User: The target is a thioredoxin-like fold domain-containing protein from an Oscillospiraceae bacterium, and the binder is an antibody Fv with heavy chain H and light chain L, each numbered sequentially.
Target sequence: MKKLKVFILKNCPYCIRAIAYINELVKENSAYADIEVEYIDERKDSAIADKYDYFYVPSFYIEEKKVFEGAIDKDGVRKILDKFI
Starting binder sequences: VH: EVQLVESGGGLVQPGGSLRLSCAASGFTSSRYLIHWVRQAPGKGLEWVASITSTGRFTYYADSVKGRFTISADTSKNTAYLQMNSLRAEDTAVYYCARTESTSPRALNLYFDYWGQGTLVTVSS VL: DIQMTQSPSSLSASVGDRVTITCRASQDIDDSLAWYQQKPGKAPKLLIYSADTLHSGVPSRFSGSRSGTDFTLTISSLQPEDFATYYCQQYVHYGGAFTFGQGTKVEIK

Here is the predicted structure of the unmutated complex.
């Protein structure tokens, strides 16, 4: 089963926007409603985050493979969610 | 010994193209970023673009998006900056620099090594 | 986009003087700030990272500090080899962009 993992920091404005985009897209399109999204705060969950190879937050992983990192717009988030349908 | 060597600078007319190379050697980690930073004559430093060591992820300053392309040949430890639609304001010394990952998750994105630079002059 | 405002743009000082250069971030960048030294005709050289940590081989007369979004580079006793231009740089771990201060030229009197 595929999960979307998103590594974040709480006060990161790019992370805040990415989370908002995910929430908006799930509301707009029921095809995304069943996607399991796991948010991992790299400070709170540092032991988990230290096992992953990324330079920037937000960082997006599907099945332990990084699919995107850094600033992302709503269309970019849509393309990631489309990988699940 | 860590070394970054830029090449490919030169004189070019406005609207022209150049490709810069950054040959890297002496790295102890396979996890790093390569950056291009430019400095116009008598001016400050301006970040231009970055690429991950795998070549998969790229980042650009707004001033160069759509005109410049950063790429990497991982087999040669070389990064490239393809510069198209050059303008007079692109005249600068272009440095490559690196960020080395010291763990799987890199949090220290400062530039610890720099090359000596290559001059690009865009003049009509 | 995070702006870095560096001051002064230039200063003149004598050997042995205490020199202070400041850099202000337009938003919170935590400790993600580096200082670089650049001599004429040379590439920049890393001095300080994480706001206050000296890079390997940097003389102890250099120090960095932070107060909120205000960052300071201090040279406790200026030496002849310290004539250079100094740049701050934010490297906040999000977004992927980097910005530099405009530079401070330090000249000997």
């Amino acid at each position: 089963m595929k999960k979307l993992k998103v590594f974040i920091l709480k006060n990161c404005p790019y992370c805040i926007r990415a989370i908002a985009y995910i929430n908006e897209l799930v509301k707009e399109n029921s095809a995304y409603a069943d996607i399991e999204v796991e948010y991992i705060d790299e400070r709170k969950d540092s032991a988990i985050a230290d096992k992953y190879d990324y330079f920037y937050v937000p960082s997006f992983y599907i099945e332990e493979k990084k699919v995107f990192e850094g600033a992302i717009d709503k269309d970019g988030v849509r393309k990631i969610l489309d990988k699940f349908i | 010994e860590v070394q970054l060597v830029e090449s490919g600078g030169g004189l070019v007319q406005p609207g022209g193209s150049l490709r810069l190379s950054c040959a890297a050697s002496g790295f102890t980690s396979s996890r790093y970023l390569i950056h291009w930073v430019r400095q116009a004559p008598g001016k400050g430093l301006e970040w231009v673009a970055s690429i991950t060591s795998t070549g998969r992820f790229t980042y650009y300053a707004d001033s160069v998006k759509g005109r410049f392309t950063i790429s990497a040949d991982t087999s040669k430890n070389t990064a490239y900056l393809q510069m198209n639609s050059l303008r007079a304001e692109d005249t600068a010394v272009y440095y490559c620099a690196r960020t080395e990952s010291t763990s799987p998750r890199a949090l220290n994105l400062y530039f610890d090594y720099w090359g000596q630079g290559t001059l690009v002059t865009v003049s009509s | 986009d995070i702006q870095m405002t560096q001051s002064p743009s230039s200063l003149s000082a004598s050997v042995g003087d205490r020199v202070t250069i400041t850099c202000r971030a337009s938003q919170d960048i935590d400790d993600s700030l580096a200082w670089y030294q650049q001599k004429p005709g040379k590439a920049p050289k890393l001095l300080i990272y994480s706001a206050d940590t000296l890079h390997s081989g940097v003389p102890s007369r250099f120090s960095g500090s932070r107060s909120g979004t205000d960052f300071t580079l201090t040279i406790s006793s200026l030496q002849p080899e310290d004539f250079a231009t100094y740049y701050c740089q934010q490297y906040v771990h999000y977004g992927g962009a980097f910005t530099f201060g405009q530079g401070t030229k330090v000249e000997i009197k």
Nothing here was measured in a lab: the structures are computed, and so is each binding outcome, called from how favorably a structure prediction model rates the interface. Does H:R56D + H:A106S, in CDR-H2 and CDR-H3, reduce binding to the target?

Reply: No, binding is predicted to hold at about the same level. H:Arg56 uses its side chain to H-bond the backbone of target Lys66, and H:Asp56 makes no lasting contact. H:Ser106 keeps what H:Ala106 had: a backbone-to-backbone H-bond with target Tyr54 and contact with target Phe55. Alanine and serine are both small, which probably explains why that spot is undisturbed. L:His93 also loses an H-bond to the backbone of Phe55. Neither mutation is carried forward, so the starting design remains the template.

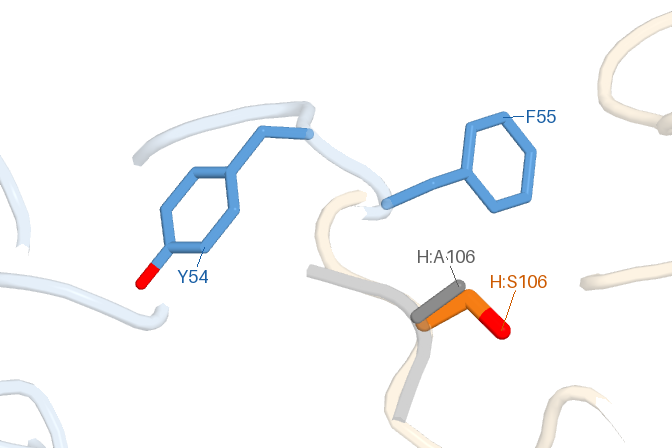
Close-up of H:A106S with target Tyr54 and Phe55; the old side chain is gray, the new one orange and the target's residues blue. Only one of the repeated predictions is pictured each time, with dashes for its possible hydrogen bonds; some don't hold up in repeat predictions, and the text doesn't count them.

User: Please excuse the basic question, but what does H:R56D + H:A106N + L:F98Y do to affinity for the target? The third site is in CDR-L3.

Reply: It is predicted to raise it. H:Asp56 again gives up the H-bond to Lys66, and H:Asn106 loses Ala106's contacts with target Tyr54 and Phe55. On the light chain, L:Phe98 lies against target Tyr56; L:Tyr98 stays there and adds an H-bond to it. That polar hydroxyl on an aromatic ring is a plausible source of the gain, but the variant doesn't isolate it. L:Gly95 also gains a backbone H-bond with target Val57. All three mutations enter the template.

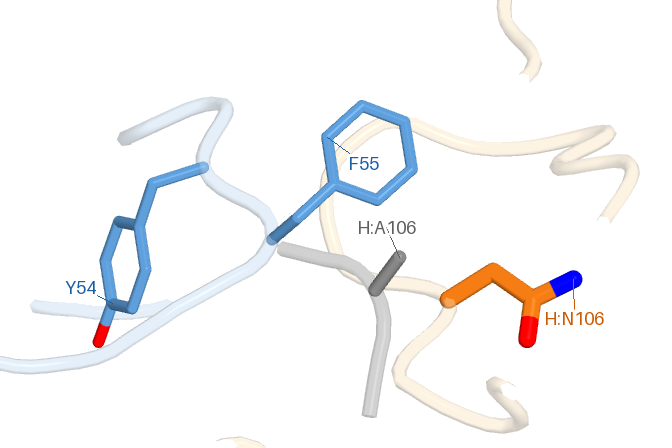
Close-up of H:A106N with target Tyr54 and Phe55.

User: What is the expected binding outcome of L:D30L + L:G95T, in CDR-L1 and CDR-L3, relative to the template?

Reply: Likely impaired. L:Asp30 has no steady contact in this template, though in the starting design it forms a salt bridge with target Arg43. L:Leu30 only grazes Leu9 and Arg43, and cannot offer Arg43 a negative charge. L:Gly95 pairs backbone to backbone with target Val57 and Ala71; L:Thr95 loses both H-bonds and leans on target Tyr14 instead. The added side chain may disturb that pairing. The two effects can't be separated, and the template is unchanged.

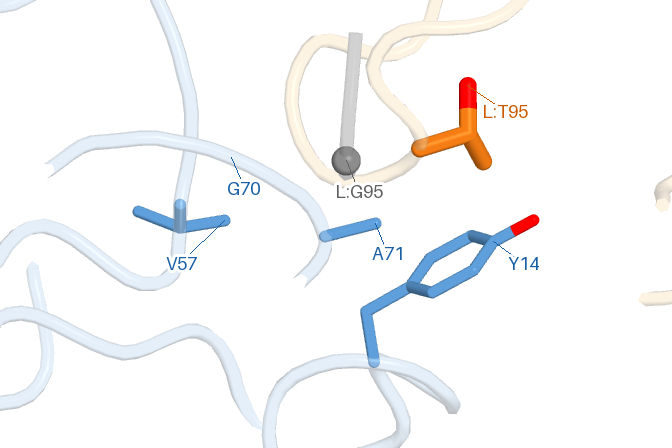
Close-up of L:G95T with target Tyr14, Val57, Gly70 and Ala71.

User: Does the H:L33I + H:F57Y + L:G95H variant bind the target less well than the template? These sites are in CDR-H1, CDR-H2 and CDR-L3.

Reply: Yes, less well, by prediction. H:Ile33 keeps Leu33's contact with target Phe55 and adds Tyr56. H:Phe57 covers target Lys66, Val67 and Phe68, whereas H:Tyr57 touches Phe68 and Glu69, losing Lys66 and Val67. L:His95 gains an H-bond and contact with target Tyr14 but loses Gly95's backbone H-bonds with Val57 and Ala71. Tyrosine's polar hydroxyl may suit the Val67 side less well than plain phenylalanine, though three changes share the blame. None is kept.

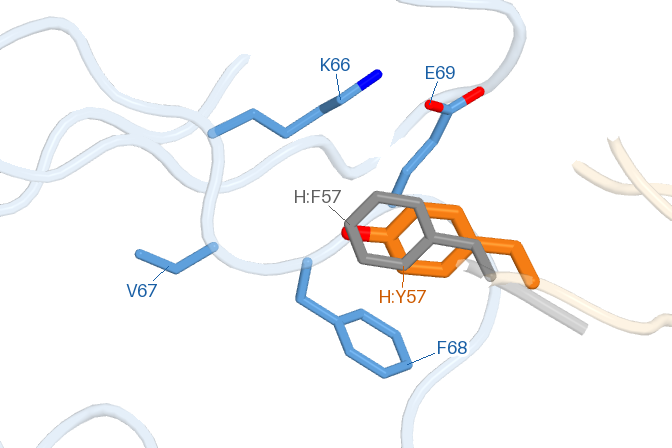
Close-up of H:F57Y with target Lys66, Val67, Phe68 and Glu69.

User: Does H:L33M + H:P104T, in CDR-H1 and CDR-H3, reduce binding to the target?

Reply: Yes, and the predicted drop is large. In the template, H:Leu33 rests on target Phe55 and H:Pro104 on target Asp53. The model can't place H:Met33 or H:Thr104 with confidence, so there are no new contacts to read and no sound way to say which mutation does the harm. The template stays as it was.

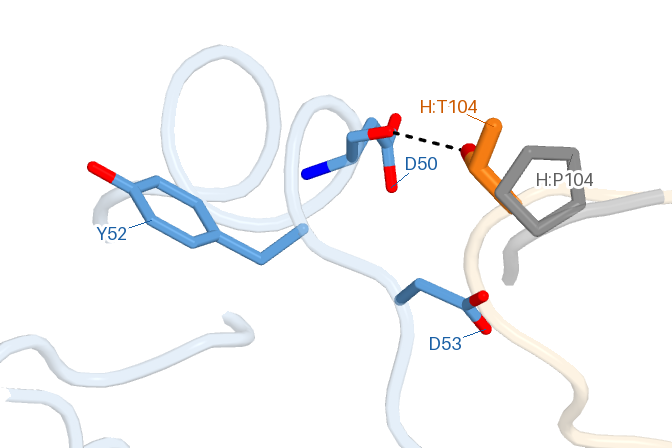
Close-up of H:P104T with target Asp50, Tyr52 and Asp53.

User: Please excuse the basic question, but what does L:H55Q + L:A97M do to affinity for the target? One site is in CDR-L2, the other in CDR-L3.

Reply: It is predicted to raise it by a large margin. Position L:55 has no steady target contact as histidine or as glutamine. L:Ala97 has none either, but L:Met97 reaches target Tyr14. A longer nonpolar side chain against an aromatic ring is a reasonable explanation, though L:H55Q could contribute in ways the contacts don't show. Both mutations join the template.

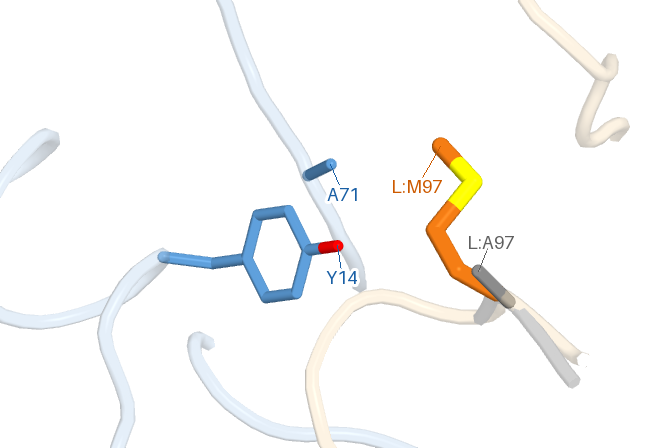
Close-up of L:A97M with target Tyr14 and Ala71.

User: What is the expected binding outcome of H:F57L + L:Y98I relative to the template?

Reply: Likely impaired, and severely. H:Phe57 spans target Lys66, Val67, Phe68 and Glu69; H:Leu57 keeps only Glu69. L:Tyr98 both H-bonds and lies against target Tyr56, while L:Ile98 has only a glancing touch there. Both mutations remove an aromatic ring, which probably costs contact area, and the second also removes the H-bonding hydroxyl. L:Met97 loses Tyr14 as well. New contacts from H:Arg105 to Ala49 and H:Asn106 to Phe55 don't make up for this. Neither mutation is kept.

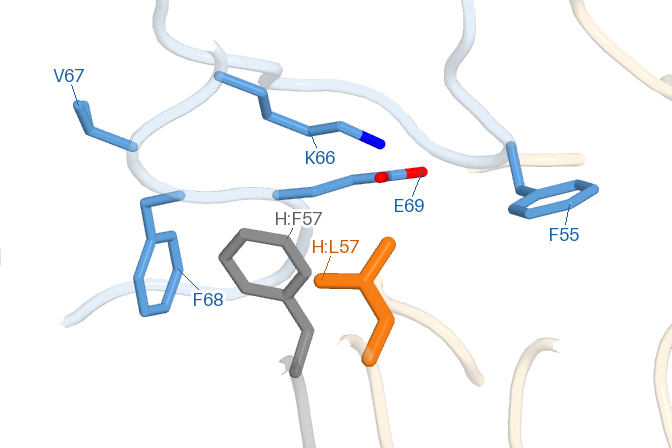
Close-up of H:F57L with target Phe55, Lys66, Val67, Phe68 and Glu69.

User: Does the H:Y59R + L:G96M variant, changed in CDR-H2 and CDR-L3, bind the target less well than the template?

Reply: Yes, far less well, by prediction. H:Tyr59 sits against target Tyr56 and Glu69, and its side chain H-bonds the backbone of Glu69. L:Gly96 merely brushes Tyr56. Neither H:Arg59 nor L:Met96 is confidently placed. Arginine's positive charge might seem suited to Glu69, yet no such pairing can be read here. Losing the aromatic ring at H:59 may matter, but L:G96M is not ruled out. The template stands.

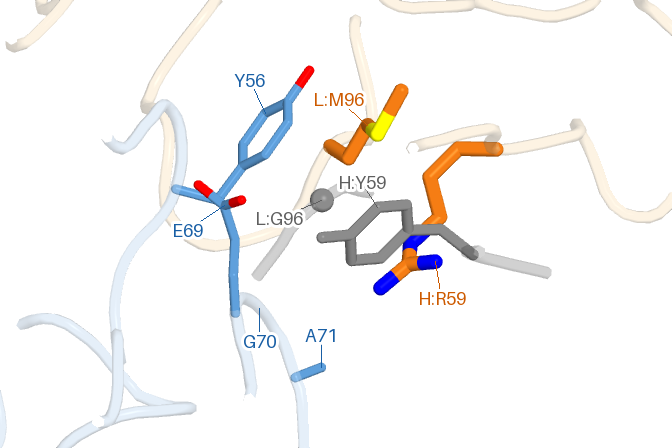
Close-up of H:Y59R and L:G96M with target Tyr56, Glu69, Gly70 and Ala71.

User: Does H:F57Y + H:P104L + H:L107F reduce binding to the target? The last two are in CDR-H3.

Reply: Yes, it is predicted to reduce it greatly. H:Tyr57 keeps target Lys66 and Glu69 but loses Val67 and Phe68, the nonpolar part of Phe57's footprint. H:Leu104 leaves target Asp53 for Lys51. H:Phe107 gains contact with target Phe55, where Leu107 had nothing steady. The added hydroxyl at H:57 may again be a poor match for a nonpolar patch, but the variant can't separate that from the shift at H:104. Nothing is carried forward.

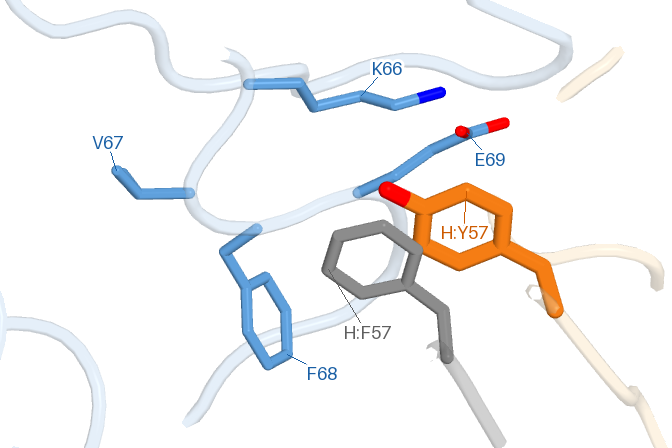
Close-up of H:F57Y with target Lys66, Val67, Phe68 and Glu69.

User: Please excuse the basic question, but what does H:Y59N + L:Y94W do to affinity for the target?

Reply: It is predicted to reduce it sharply. H:Asn59 has only a faint touch on target Tyr56, losing Glu69 and the H-bond to its backbone. L:Tyr94 touches target Leu9, Cys12, Tyr14 and Val57; L:Trp94 keeps Cys12 and Tyr14, gains Asn11 and Pro13, and drops Leu9 and Val57. Asparagine is small and has no ring, so H:59 shows the clearer loss, though L:Y94W may also contribute. The template is unchanged.

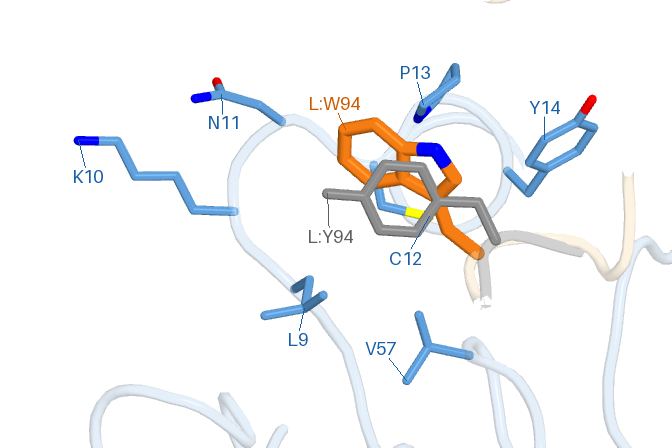
Close-up of L:Y94W with target Leu9, Lys10, Asn11, Cys12, Pro13, Tyr14 and Val57.

User: What is the expected binding outcome of H:R31N + H:L33F + H:Y59L relative to the template?

Reply: Likely impaired, again by a wide margin. H:Arg31 forms a salt bridge with target Asp53 and touches Phe55; H:Leu33 rests on Phe55 and Tyr56; H:Tyr59 holds Tyr56 and Glu69. None of the three replacements is placed with confidence. Neutral asparagine cannot form Arg31's salt bridge, which is one likely cost, but the blame can't be divided. All three mutations are dropped.

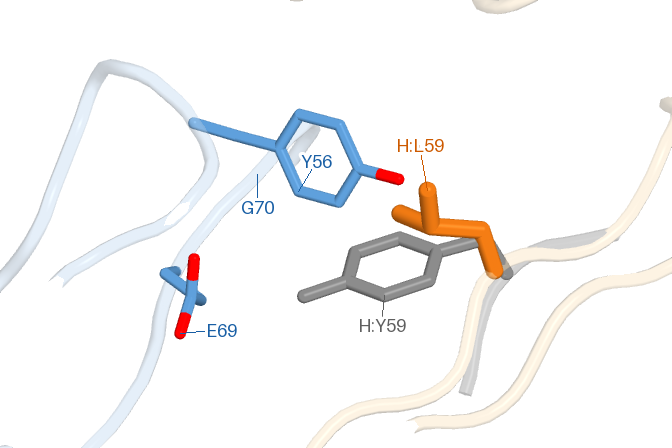
Close-up of H:Y59L, with the variant laid onto the earlier design's pose, and target Tyr56, Glu69 and Gly70.

User: Does the H:Y59W + H:L107F variant bind the target less well than the template?

Reply: No, it is predicted to bind better. H:Trp59 keeps every contact Tyr59 had: target Tyr56, Glu69 and the H-bond to Glu69's backbone. H:Leu107 has no steady contact, while H:Phe107 lies against target Tyr54 and Phe55. The new aromatic contact is the likelier reason, though the mutations arrive together. H:Phe57 loses its touch on Glu69. Both mutations enter the template.

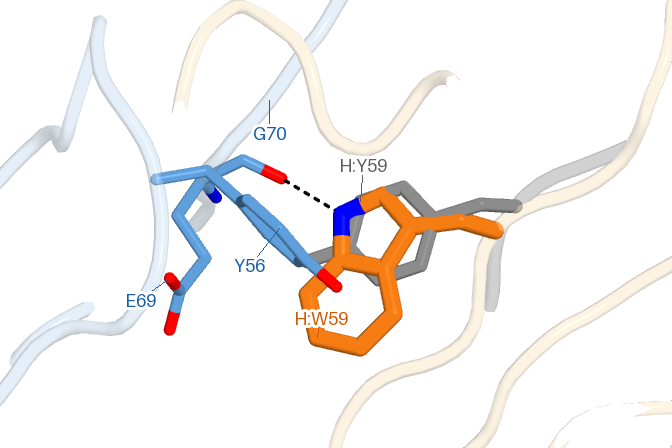
Close-up of H:Y59W with target Tyr56, Glu69 and Gly70.

User: Does L:Y94T + L:G95L reduce binding to the target?

Reply: Yes, with a large predicted loss. L:Tyr94 now reaches target Leu9, Asn11, Cys12, Pro13 and Tyr14; L:Thr94 keeps only Cys12 and adds Val57. L:Leu95 touches Tyr14 but loses Gly95's backbone H-bonds with Val57 and Ala71, and L:Met97 loses Tyr14. Threonine is probably too small to cover tyrosine's footprint, while the lost backbone pairing may cost just as much. The template stays.

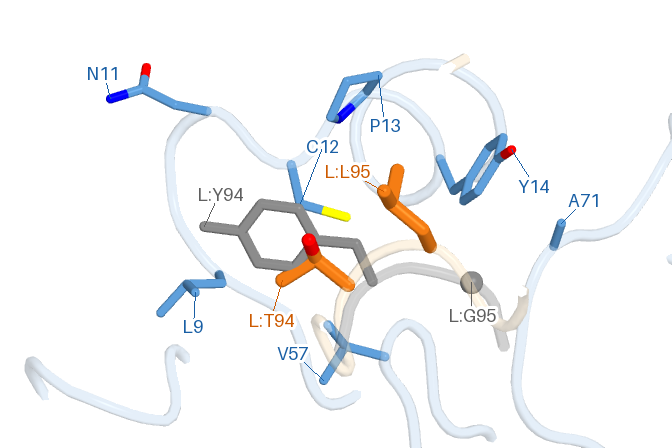
Close-up of L:Y94T and L:G95L with target Leu9, Asn11, Cys12, Pro13, Tyr14, Val57 and Ala71.

User: Please excuse the basic question, but what does H:I34M + H:W59Y do to affinity for the target? H:34 is in CDR-H1.

Reply: It is predicted to leave it about the same. H:34 has no steady target contact as isoleucine or methionine. H:Tyr59 reproduces Trp59's contacts with target Tyr56 and Glu69, including the H-bond to Glu69's backbone. Either aromatic side chain seems able to do this job. H:Leu33 regains Tyr56 and H:Phe57 regains Glu69, with no clear benefit. The template keeps Ile34 and Trp59.

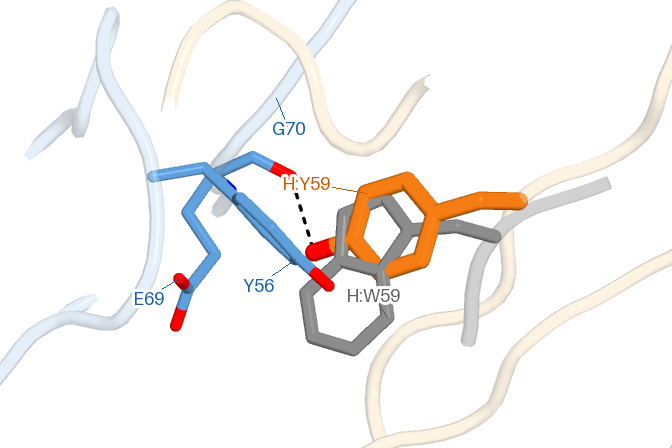
Close-up of H:W59Y with target Tyr56, Glu69 and Gly70.

User: What is the expected binding outcome of H:W59Y + H:S103K + H:F107S relative to the template?

Reply: Likely impaired, and heavily. H:Tyr59 again matches Trp59's contacts, and H:103 touches nothing steadily as serine or lysine. H:Ser107, however, loses Phe107's contacts with target Tyr54 and Phe55, and H:Arg105 loses its H-bond to Tyr54 and its contact with Asp50. A small polar serine can't replace a large aromatic ring, so H:F107S is the leading suspect, though not isolated. None of the three is kept.

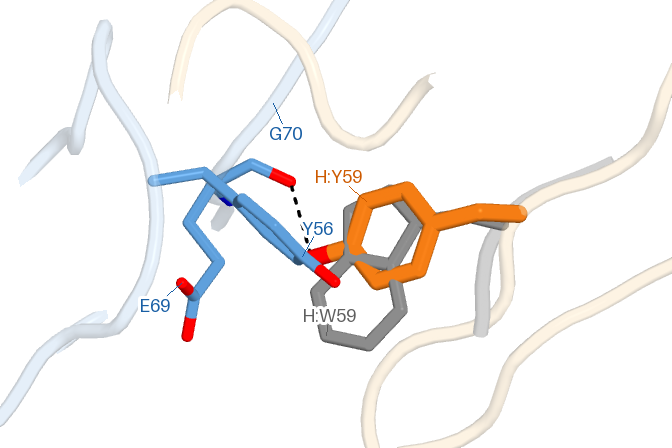
Close-up of H:W59Y with target Tyr56, Glu69 and Gly70.

User: Does the H:W59Y + H:F107S + L:G96N variant bind the target less well than the template?

Reply: Yes, far less well, by prediction. H:Tyr59 keeps its contacts, and H:Ser107 again loses target Tyr54 and Phe55. L:Gly96 grazes Tyr56 and Gly70, while L:Asn96 settles against Tyr56. H:Arg105 loses its H-bond to Tyr54, and L:Asp1 loses one to Tyr14. The missing ring at H:107 is again a likely cost, but L:G96N may share it. The template is unchanged.

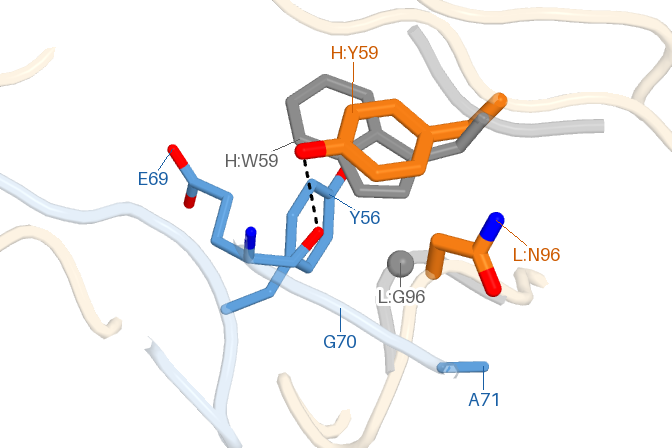
Close-up of H:W59Y and L:G96N with target Tyr56, Glu69, Gly70 and Ala71.

User: Which design comes out best, and what does this target want from a binder?

Reply: The best is the template formed by H:Y59W + H:L107F, which also carries H:R56D, H:A106N, L:F98Y, L:H55Q and L:A97M. It is predicted to bind far better than the starting design.
Final binder sequences: VH: EVQLVESGGGLVQPGGSLRLSCAASGFTSSRYLIHWVRQAPGKGLEWVASITSTGDFTWYADSVKGRFTISADTSKNTAYLQMNSLRAEDTAVYYCARTESTSPRNFNLYFDYWGQGTLVTVSS VL: DIQMTQSPSSLSASVGDRVTITCRASQDIDDSLAWYQQKPGKAPKLLIYSADTLQSGVPSRFSGSRSGTDFTLTISSLQPEDFATYYCQQYVHYGGMYTFGQGTKVEIK

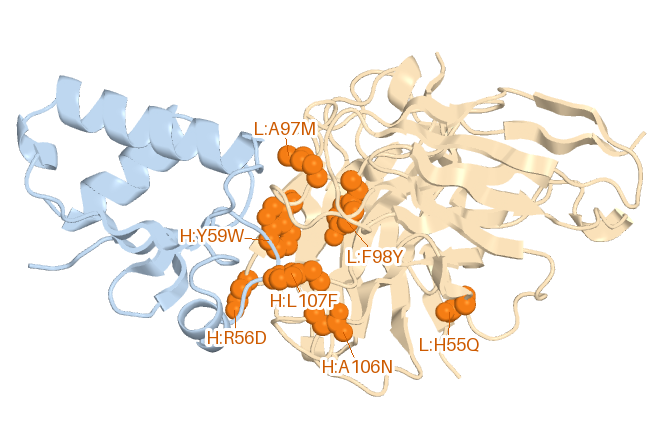
The whole final complex, with the target pale blue, the binder pale orange and the side chains that differ from the start as orange spheres.

The predictions favor aromatic side chains over much of this surface. H:57 does best as phenylalanine across target Lys66, Val67 and Phe68; variants with tyrosine or leucine there all fare worse. H:59 wants tryptophan or tyrosine against Tyr56 and Glu69; arginine, asparagine and leucine appear only in much weaker variants. Phenylalanine at H:107 adds contact with Tyr54 and Phe55, and serine there is best avoided. On the light chain, tyrosine suits L:94, near Cys12 and Tyr14, and L:98, against Tyr56, while methionine at L:97 reaches Tyr14.

Charge matters at the edges. H:Arg31 pairs with Asp53, H:Arg105 with Asp50, and L:Asp30 with Arg43. Keeping them is prudent, although H:Arg105 is never varied and the others change only alongside other mutations.

Keep L:Gly95, whose backbone pairs with Val57 and Ala71: threonine, histidine and leucine all appear in weaker variants. L:Gly96, H:Leu33 and H:Pro104 also look safest unchanged, for reasons the contacts leave unclear. The H-bond from H:Arg56 to Lys66 seems dispensable. Since most mutations were tested in combination, these are leanings to test singly, not settled rules.